The target is the probable mitochondrial tetraacyldisaccharide 4'-kinase (LPXK) of Arabidopsis thaliana.

Target sequence: IASSLYGVALQIRRSLYRYSLLQKHRLPVPVISVGNLSWGGNGKTPMVEYISQFLVDSGLTPLILTRGYAGGDEVKMLERHLRGGPVKIGVGANRAATAALFLDKYGCVDSSSLRSFFDLHERAQVWTISEKIGCIILDDGMQHWSLSRDLEIVMLNGLNPWGNGHLMPHGPLREPLLALERADVAVVHHVDLITKQSLRDIENMIQGFKKSIPIFYSKMVPKYLFDVKNARSHVALEALRCASVLCVSAIGSADAFVKSIEMTGAHYVDRLDFSDHHLFEAEDVETMSRRAKGLEHKSNCKPIIVVTEKDYDRDPEILKCLDSYTVLVLCSELQITPILETDVDSFNYTLMKALAAKFYVSS

Starting nanobody, numbered sequentially along its chain: QVQLVESGGGVVQPGRSLRLSCAASGFTFLEYAMAWYRQAPGKQRELVAFISWVGDNTNYADSVKGRFTISRDNSKNTMYLQMNSLKPEDTAVYYCARVKIWETSGKYRTFDYWGQGTQVTVSS

Here is the predicted structure of the unmutated complex.
Amino acid sequence: IASSLYGVALQIRRSLYRYSLLQKHRLPVPVISVGNLSWGGNGKTPMVEYISQFLVDSGLTPLILTRGYAGGDEVKMLERHLRGGPVKIGVGANRAATAALFLDKYGCVDSSSLRSFFDLHERAQVWTISEKIGCIILDDGMQHWSLSRDLEIVMLNGLNPWGNGHLMPHGPLREPLLALERADVAVVHHVDLITKQSLRDIENMIQGFKKSIPIFYSKMVPKYLFDVKNARSHVALEALRCASVLCVSAIGSADAFVKSIEMTGAHYVDRLDFSDHHLFEAEDVETMSRRAKGLEHKSNCKPIIVVTEKDYDRDPEILKCLDSYTVLVLCSELQITPILETDVDSFNYTLMKALAAKFYVSS
Amino acid sequence: QVQLVESGGGVVQPGRSLRLSCAASGFTFLEYAMAWYRQAPGKQRELVAFISWVGDNTNYADSVKGRFTISRDNSKNTMYLQMNSLKPEDTAVYYCARVKIWETSGKYRTFDYWGQGTQVTVSS
Repeated sequence: IASSLYGVALQIRRSLYRYSLLQKHRLPVPVISVGNLSWGGNGKTPMVEYISQFLVDSGLTPLILTRGYAGGDEVKMLERHLRGGPVKIGVGANRAATAALFLDKYGCVDSSSLRSFFDLHERAQVWTISEKIGCIILDDGMQHWSLSRDLEIVMLNGLNPWGNGHLMPHGPLREPLLALERADVAVVHHVDLITKQSLRDIENMIQGFKKSIPIFYSKMVPKYLFDVKNARSHVALEALRCASVLCVSAIGSADAFVKSIEMTGAHYVDRLDFSDHHLFEAEDVETMSRRAKGLEHKSNCKPIIVVTEKDYDRDPEILKCLDSYTVLVLCSELQITPILETDVDSFNYTLMKALAAKFYVSS
Repeated sequence: QVQLVESGGGVVQPGRSLRLSCAASGFTFLEYAMAWYRQAPGKQRELVAFISWVGDNTNYADSVKGRFTISRDNSKNTMYLQMNSLKPEDTAVYYCARVKIWETSGKYRTFDYWGQGTQVTVSS
């Protein structure tokens, strides 16, 4: 019944925007929205980071807008990754108001400079990165209809793209699947963990709602580790080769995490899985210690405890209480994965084409 | 329903210390950055200190750097301000504030809710 009321509320909101009873705000810079239709494991935040880094490398300063909902676990990870660079991250419930305040404070790149940037991109390798904002990225933006976007990217969890098919609270869907009609691009995440048939089924479902939508594919690729006691010092993945490892996580994709560690060449791998979003407590630290001691006995070597970035960012301090063991955080990046004829250059080209369209055809 | 209740103010001699507390309720505390403001008689409110969600980013007014320390305990929904080496110029009403819109670097913020304030008086 609550899901039916939620569905009616969504339909009313859609009608209000369709008939221009509610206004959308247009911003003076290109706007990319990265969103999803369901909660959990969709790759949304890693995609925001990917796009942000691509824009920085291209010479533009992005502003990421986020609500910081649900304790902000993934947003805290995003901030930690982007700290020290030129990317701005604004937190606030009203994205339009947040955008306006940031554009006032930092300024925005003017239309002629943006047009020159997109017209001369190959020659713009000498462009100096400006502190002025050149592009806005809406983190979790699909359900935020009050801002006009130039590109709507929808992330789908390849392991569970549709949930049980029901809206919240009976299922994980935030909108009916028909909302895919609003997407300009779909990205299927975790494609390295699903079968070709499963991927084809997902593609057919997406195309059933929007026949010509471009579909891209992504996965998470481990890159390095860091010690919880020294987050500034990176440790190569090779440190886990031939080691005994205890994988500890409180995430929705624990199997993917454990598989990533097994692929490093670790000799013994054990796991301790908590429920998704679990906040570690002193009792949990004791459980980790007991499990590590058991693994130490079995393997005849002192194990390394490995956790996810989400678990670290929830409470960095609690993990430092494991004084007797090395505790490392596995850091991964999103990679666009070519499967048929799609590749990284095609995705990046699609981003640039959509951003350029704001300035070539609109006058 | 948002409530911010300051405590720990009082009268102290110069050079001494005080610790202020702000008990928060009516919202999910760990989702918000927080700040301390103060207002001396005849002056406008000024930012004293800012602290991010988990406490990993802090920012201080130049006048209090090195003397004041902001902290938070998300398990207790409480923010603190440790004030050392107090000066007569620190005499003010101190307010707890919830950040409405903020940059994660701490360089920019706005506020939507304020506590009632607690008086700190530094005099001999």

The structures and binding effects described here all come from computation, and none has been measured.

Q: What does K100H do in the binder's CDR3?

A: It is predicted to weaken binding, so the starting design remains the parent. Lys100 only grazes target Val91 and Gly92, yet with histidine the binder cannot be placed reliably. Such faint contacts do not explain the loss.

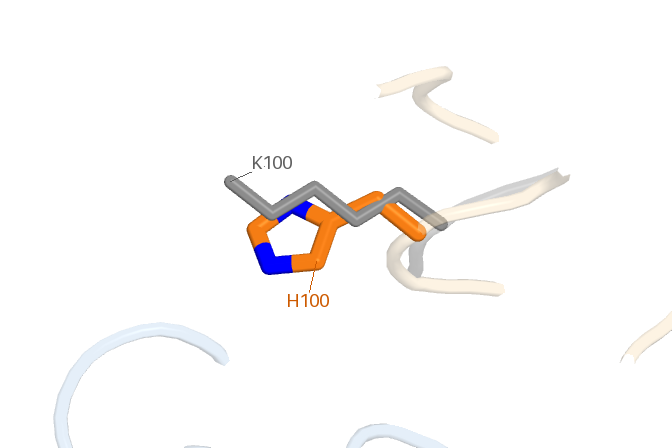
K100H is shown with the old side chain gray and the new one orange; target residues, blue in close-ups, are too distant to appear here. The close-ups each come from a single predicted structure, whose polar contacts are dashed; the text counts only contacts that most of the models share.

Q: How does V54G, in CDR2, fare?

A: The modelled interaction gets stronger, and this variant becomes the parent. Val54 brushes target Lys76 and Arg314, whereas Gly54 lightly meets target Gly71. Neither makes much contact, so the benefit may come from removing bulk or freeing the loop's backbone.

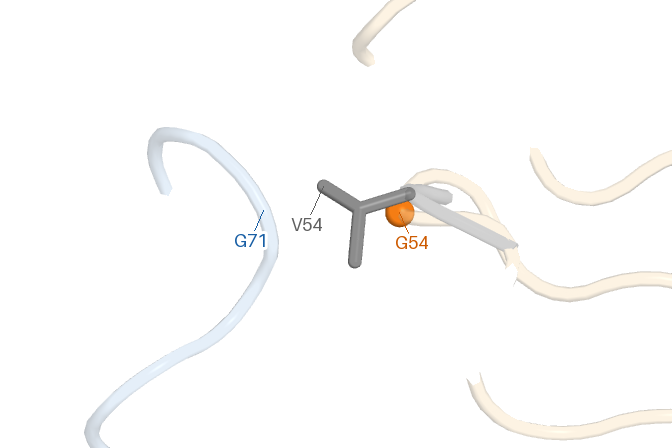
V54G is shown beside target Gly71, with the old binder overlaid on the new pose.

Q: What follows from T104M in CDR3?

A: It is predicted to destabilize the complex greatly and is dropped. Thr104 rests against target Glu79 and Ile89, and its backbone hydrogen-bonds to that of Ile89, a strand residue. With methionine, no dependable binding arrangement emerges. The longer side chain may not fit where the backbones come so close.

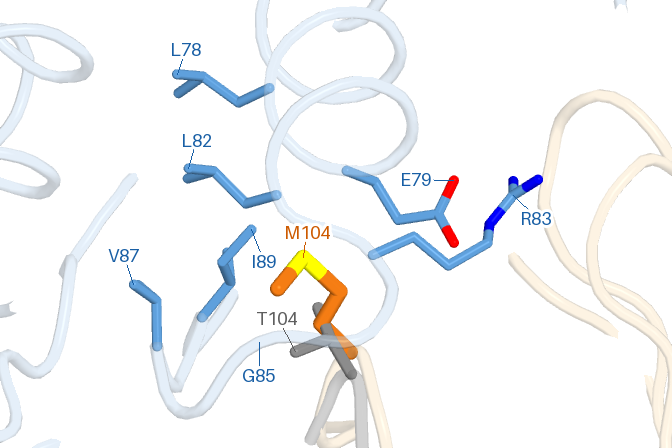
T104M appears with target residues including Glu79, Leu82 and Ile89, the old binder superimposed on the new pose.

Q: What happens with N57E in CDR2?

A: The predicted effect is negative, and the parent stays. Asn57 has no lasting target contact, while Glu57 brings a negative charge close to target Glu79. Binder Asp56 also loses its packing and salt bridge with target Lys76. Repulsion and the lost bridge probably outweigh new contacts from binder Leu30 to target Gly71 and binder Trp53 to target Lys76.

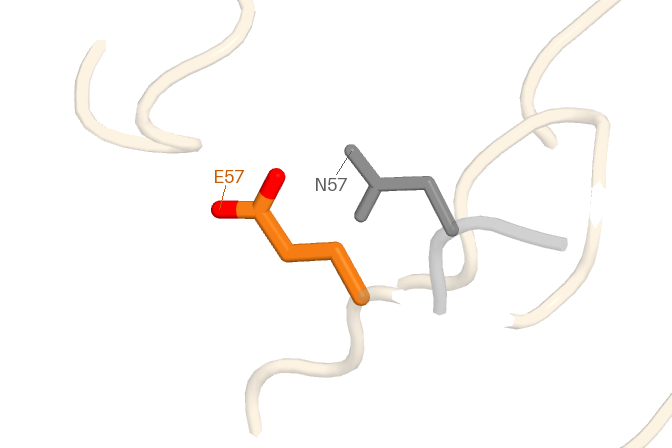
N57E is shown with no target residue near enough to draw.

Q: And E103F, in CDR3?

A: This substitution is predicted to diminish binding sharply and is not kept. Glu103 lies against target Phe102 and Tyr106 on a helix and hydrogen-bonds to that tyrosine. Phenylalanine leaves the binder's position uncertain. Its ring might seem suited to aromatic neighbours, but it cannot replace the hydrogen bond, which may be the important part.

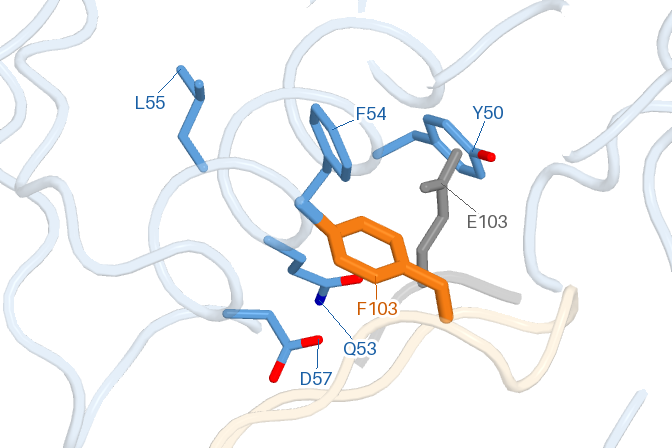
E103F is drawn with target residues including Tyr50, Gln53 and Phe54, the old binder overlaid on the new pose.

Q: What does N57W do in CDR2?

A: It is predicted to strengthen binding and joins Gly54 in the parent. Where asparagine had no steady partner, Trp57 lies against target Val75, Lys76 and Glu79. Its broad, uncharged ring plausibly covers this helix surface without the repulsion that glutamate brings. Binder Trp53 shifts from target Gly72 and Val75 to Tyr69, and binder Lys100 gains contact with target Leu101.

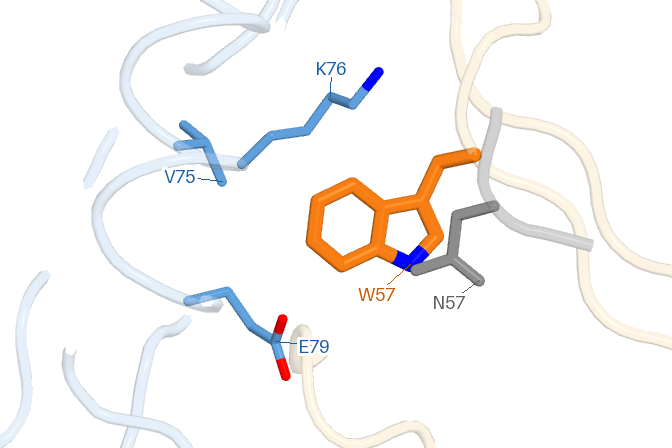
N57W is shown with target Val75, Lys76 and Glu79.

Q: How does the round with T104D turn out?

A: The modelled interaction gets much weaker, so threonine stays. Its contacts with target Glu79 and Ile89 give way to a complex that cannot be modelled with confidence. Aspartate could be repelled by that glutamate, but methionine is neutral and also fares badly, so shape probably matters too.

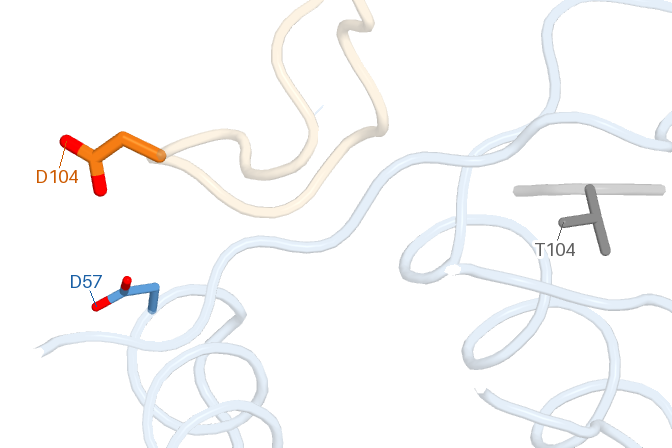
T104D appears with target Asp57, the old binder superimposed on the new pose.

Q: What is the effect of W53L in CDR2?

A: Predicted binding is essentially unchanged, and the parent is retained. Trp53 contacts target Gly68, Tyr69 and Val91, of which leucine keeps only Gly68. Binder Tyr32 gains target Ala93, binder Trp57 trades contact with target Val75 for a hydrogen bond to the target Gly71 backbone, and binder Tyr108 loses target Leu101. These shifts may cancel, suggesting that the large ring is dispensable.

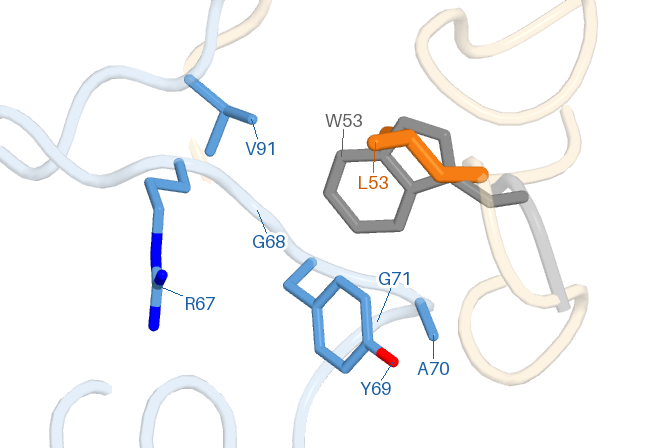
W53L is shown with target Arg67 through Gly71, and Val91.

Q: What about T104S in CDR3?

A: The predicted effect is strongly negative, and the substitution is set aside. Serine keeps the packing with target Glu79 and Ile89 as well as the backbone hydrogen bond, so local contacts do not explain the drop. Elsewhere, binder Trp53, Trp57 and Lys100 lose target Val91, Glu79 and Leu101, respectively, although binder Asp56 and Trp57 find other contacts. Threonine's branched shape may steady the loop in a way that serine, aspartate and methionine cannot.

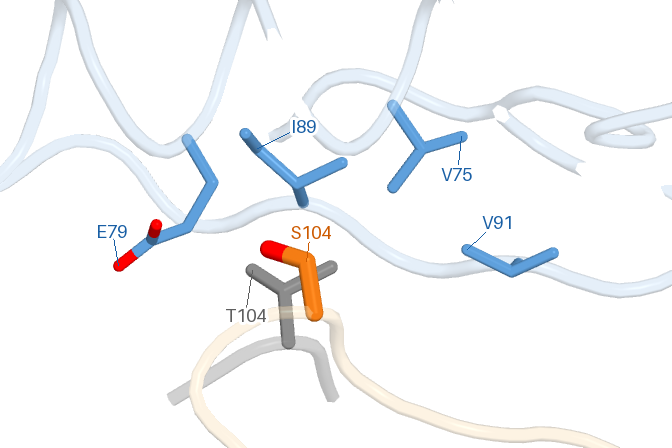
T104S is drawn with target Val75, Glu79, Ile89 and Val91.

Q: What do W53I in CDR2 and W102F in CDR3 do together?

A: The pair is predicted to weaken binding and is not carried forward. Like leucine, Ile53 keeps target Gly68 but loses Tyr69 and Val91. Binder Phe102 preserves tryptophan's packing and backbone hydrogen bond with target Val91. Binder Asp56 now sits near the like-charged target Asp73, and binder Trp57 and Tyr108 lose target Glu79 and Leu101, respectively, while binder Tyr32 gains target Ala93. The cost cannot be assigned to either substitution alone.

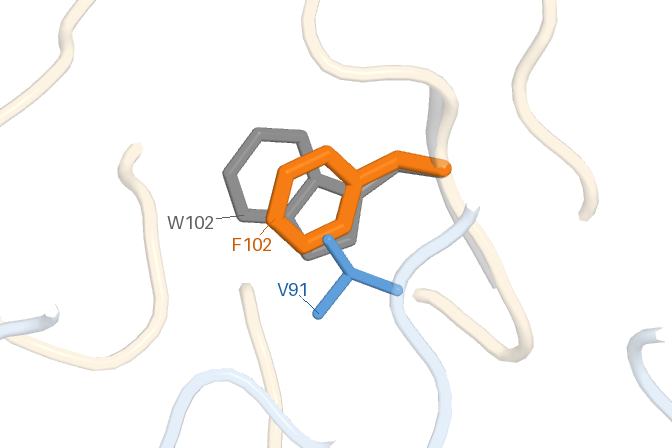
W102F is shown beside target Val91.

Q: How about W53E in CDR2 with T110V in CDR3?

A: Together they are predicted to boost binding greatly, and both enter the parent. Glu53 keeps tryptophan's contacts with target Gly68 and Tyr69 but loses Val91, and binder Tyr32 gains target Ala93. Val110, like threonine before it, only skims target Leu101. Glutamate may suit the positive charge of nearby target Arg67, and valine the nonpolar leucine. Still, the contacts hardly explain so large a gain, and neither substitution is tested alone.

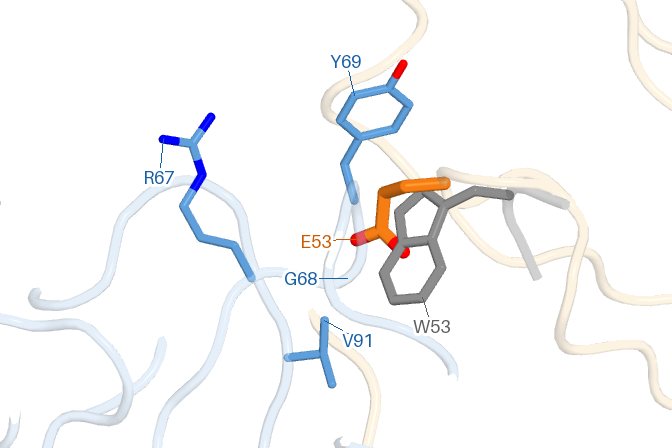
W53E appears with target Arg67, Gly68, Tyr69 and Val91.

Q: What comes of pairing W102Q with E103S in CDR3?

A: The modelled interaction becomes far weaker, and the parent stands. Trp102 pairs its backbone with target Val91 and packs against it, while binder Glu103 engages target Phe102 and Tyr106. The variant has no trustworthy placement. Glutamine lacks the ring and serine may be too short to reach the tyrosine, but this round cannot separate their effects.

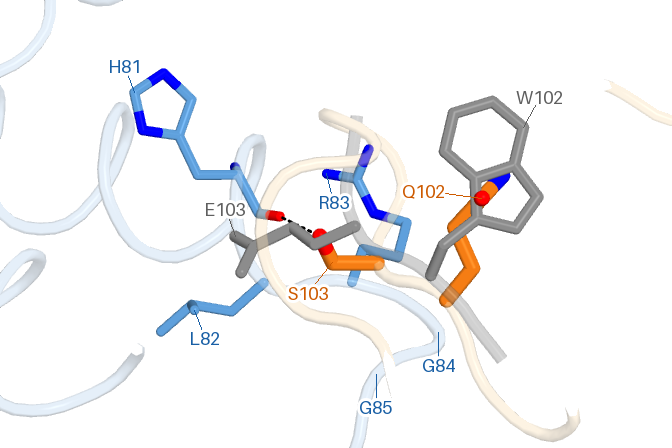
W102Q and E103S are shown with target His81 through Gly85, the old binder overlaid on the new pose.

Q: What does W102M do by itself?

A: It is predicted to destabilize the complex severely, so tryptophan stays. Met102 retains the backbone hydrogen bond to target Val91 but no longer packs against it. In the binder's CDR1, Leu30 and Tyr32 lose target Tyr69 and Ala93, and Glu31 loses its salt bridge to target Arg67. New contacts by binder Asp56, Glu103 and Val110 apparently do not compensate. The ring may help position the wider interface.

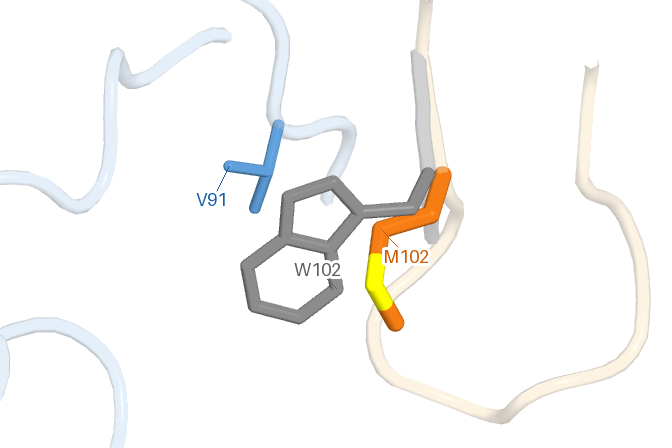
W102M is drawn next to target Val91.

Q: And W102V, at the same position?

A: A large loss of binding is predicted, leaving the parent unchanged. Tryptophan holds onto target Val91, whereas with valine the binder finds no convincing orientation. Alongside the methionine result, this suggests that being nonpolar is not enough and that a broad aromatic surface matters.

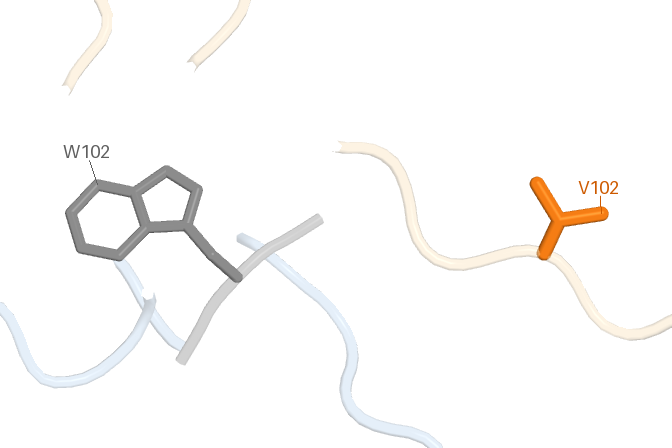
W102V is shown with the old binder overlaid on the new pose and no target residue close enough to draw.

Q: Which design comes out best overall?

A: The one carrying W53E, V54G, N57W and T110V. It is predicted to bind far more strongly than the start, and its interface is modelled with confidence.

Final sequence: QVQLVESGGGVVQPGRSLRLSCAASGFTFLEYAMAWYRQAPGKQRELVAFISEGGDWTNYADSVKGRFTISRDNSKNTMYLQMNSLKPEDTAVYYCARVKIWETSGKYRVFDYWGQGTQVTVSS

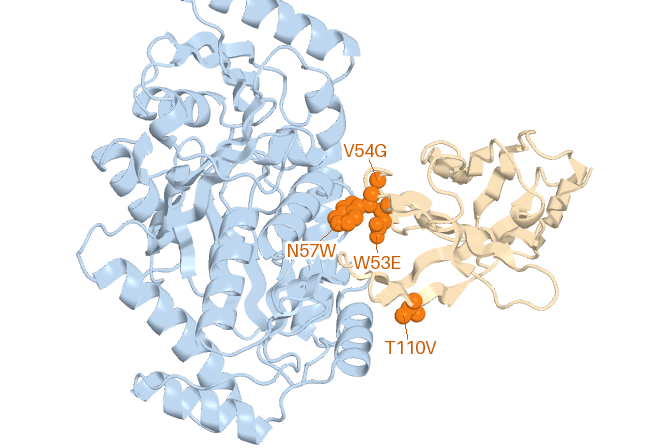
The whole final complex is shown with the target pale blue, the binder pale orange and the side chains that differ from the start as orange spheres.

Q: What does this target want from a binder?

A: The predictions favor a CDR3 that pairs its backbone with target Ile89 and Val91, using tryptophan at binder position 102 and threonine at 104. Binder Glu103 supplies a hydrogen bond to target Tyr106, while binder Lys100, Ile101 and Tyr108 cover the helix around target Leu101.

In CDR2, they favor glycine at 54 and a large aromatic at 57, lying over target Val75, Lys76 and Glu79. Position 53 needs no ring, and glutamate there is favored in combination with Val110. CDR1 adds a salt bridge from Glu31 to target Arg67.

They disfavor histidine at binder position 100, smaller nonaromatic residues at 102, phenylalanine at 103, and acidic side chains at 57 or 104, near target Glu79. At 104, even the modest step from threonine to serine is predicted to be very costly.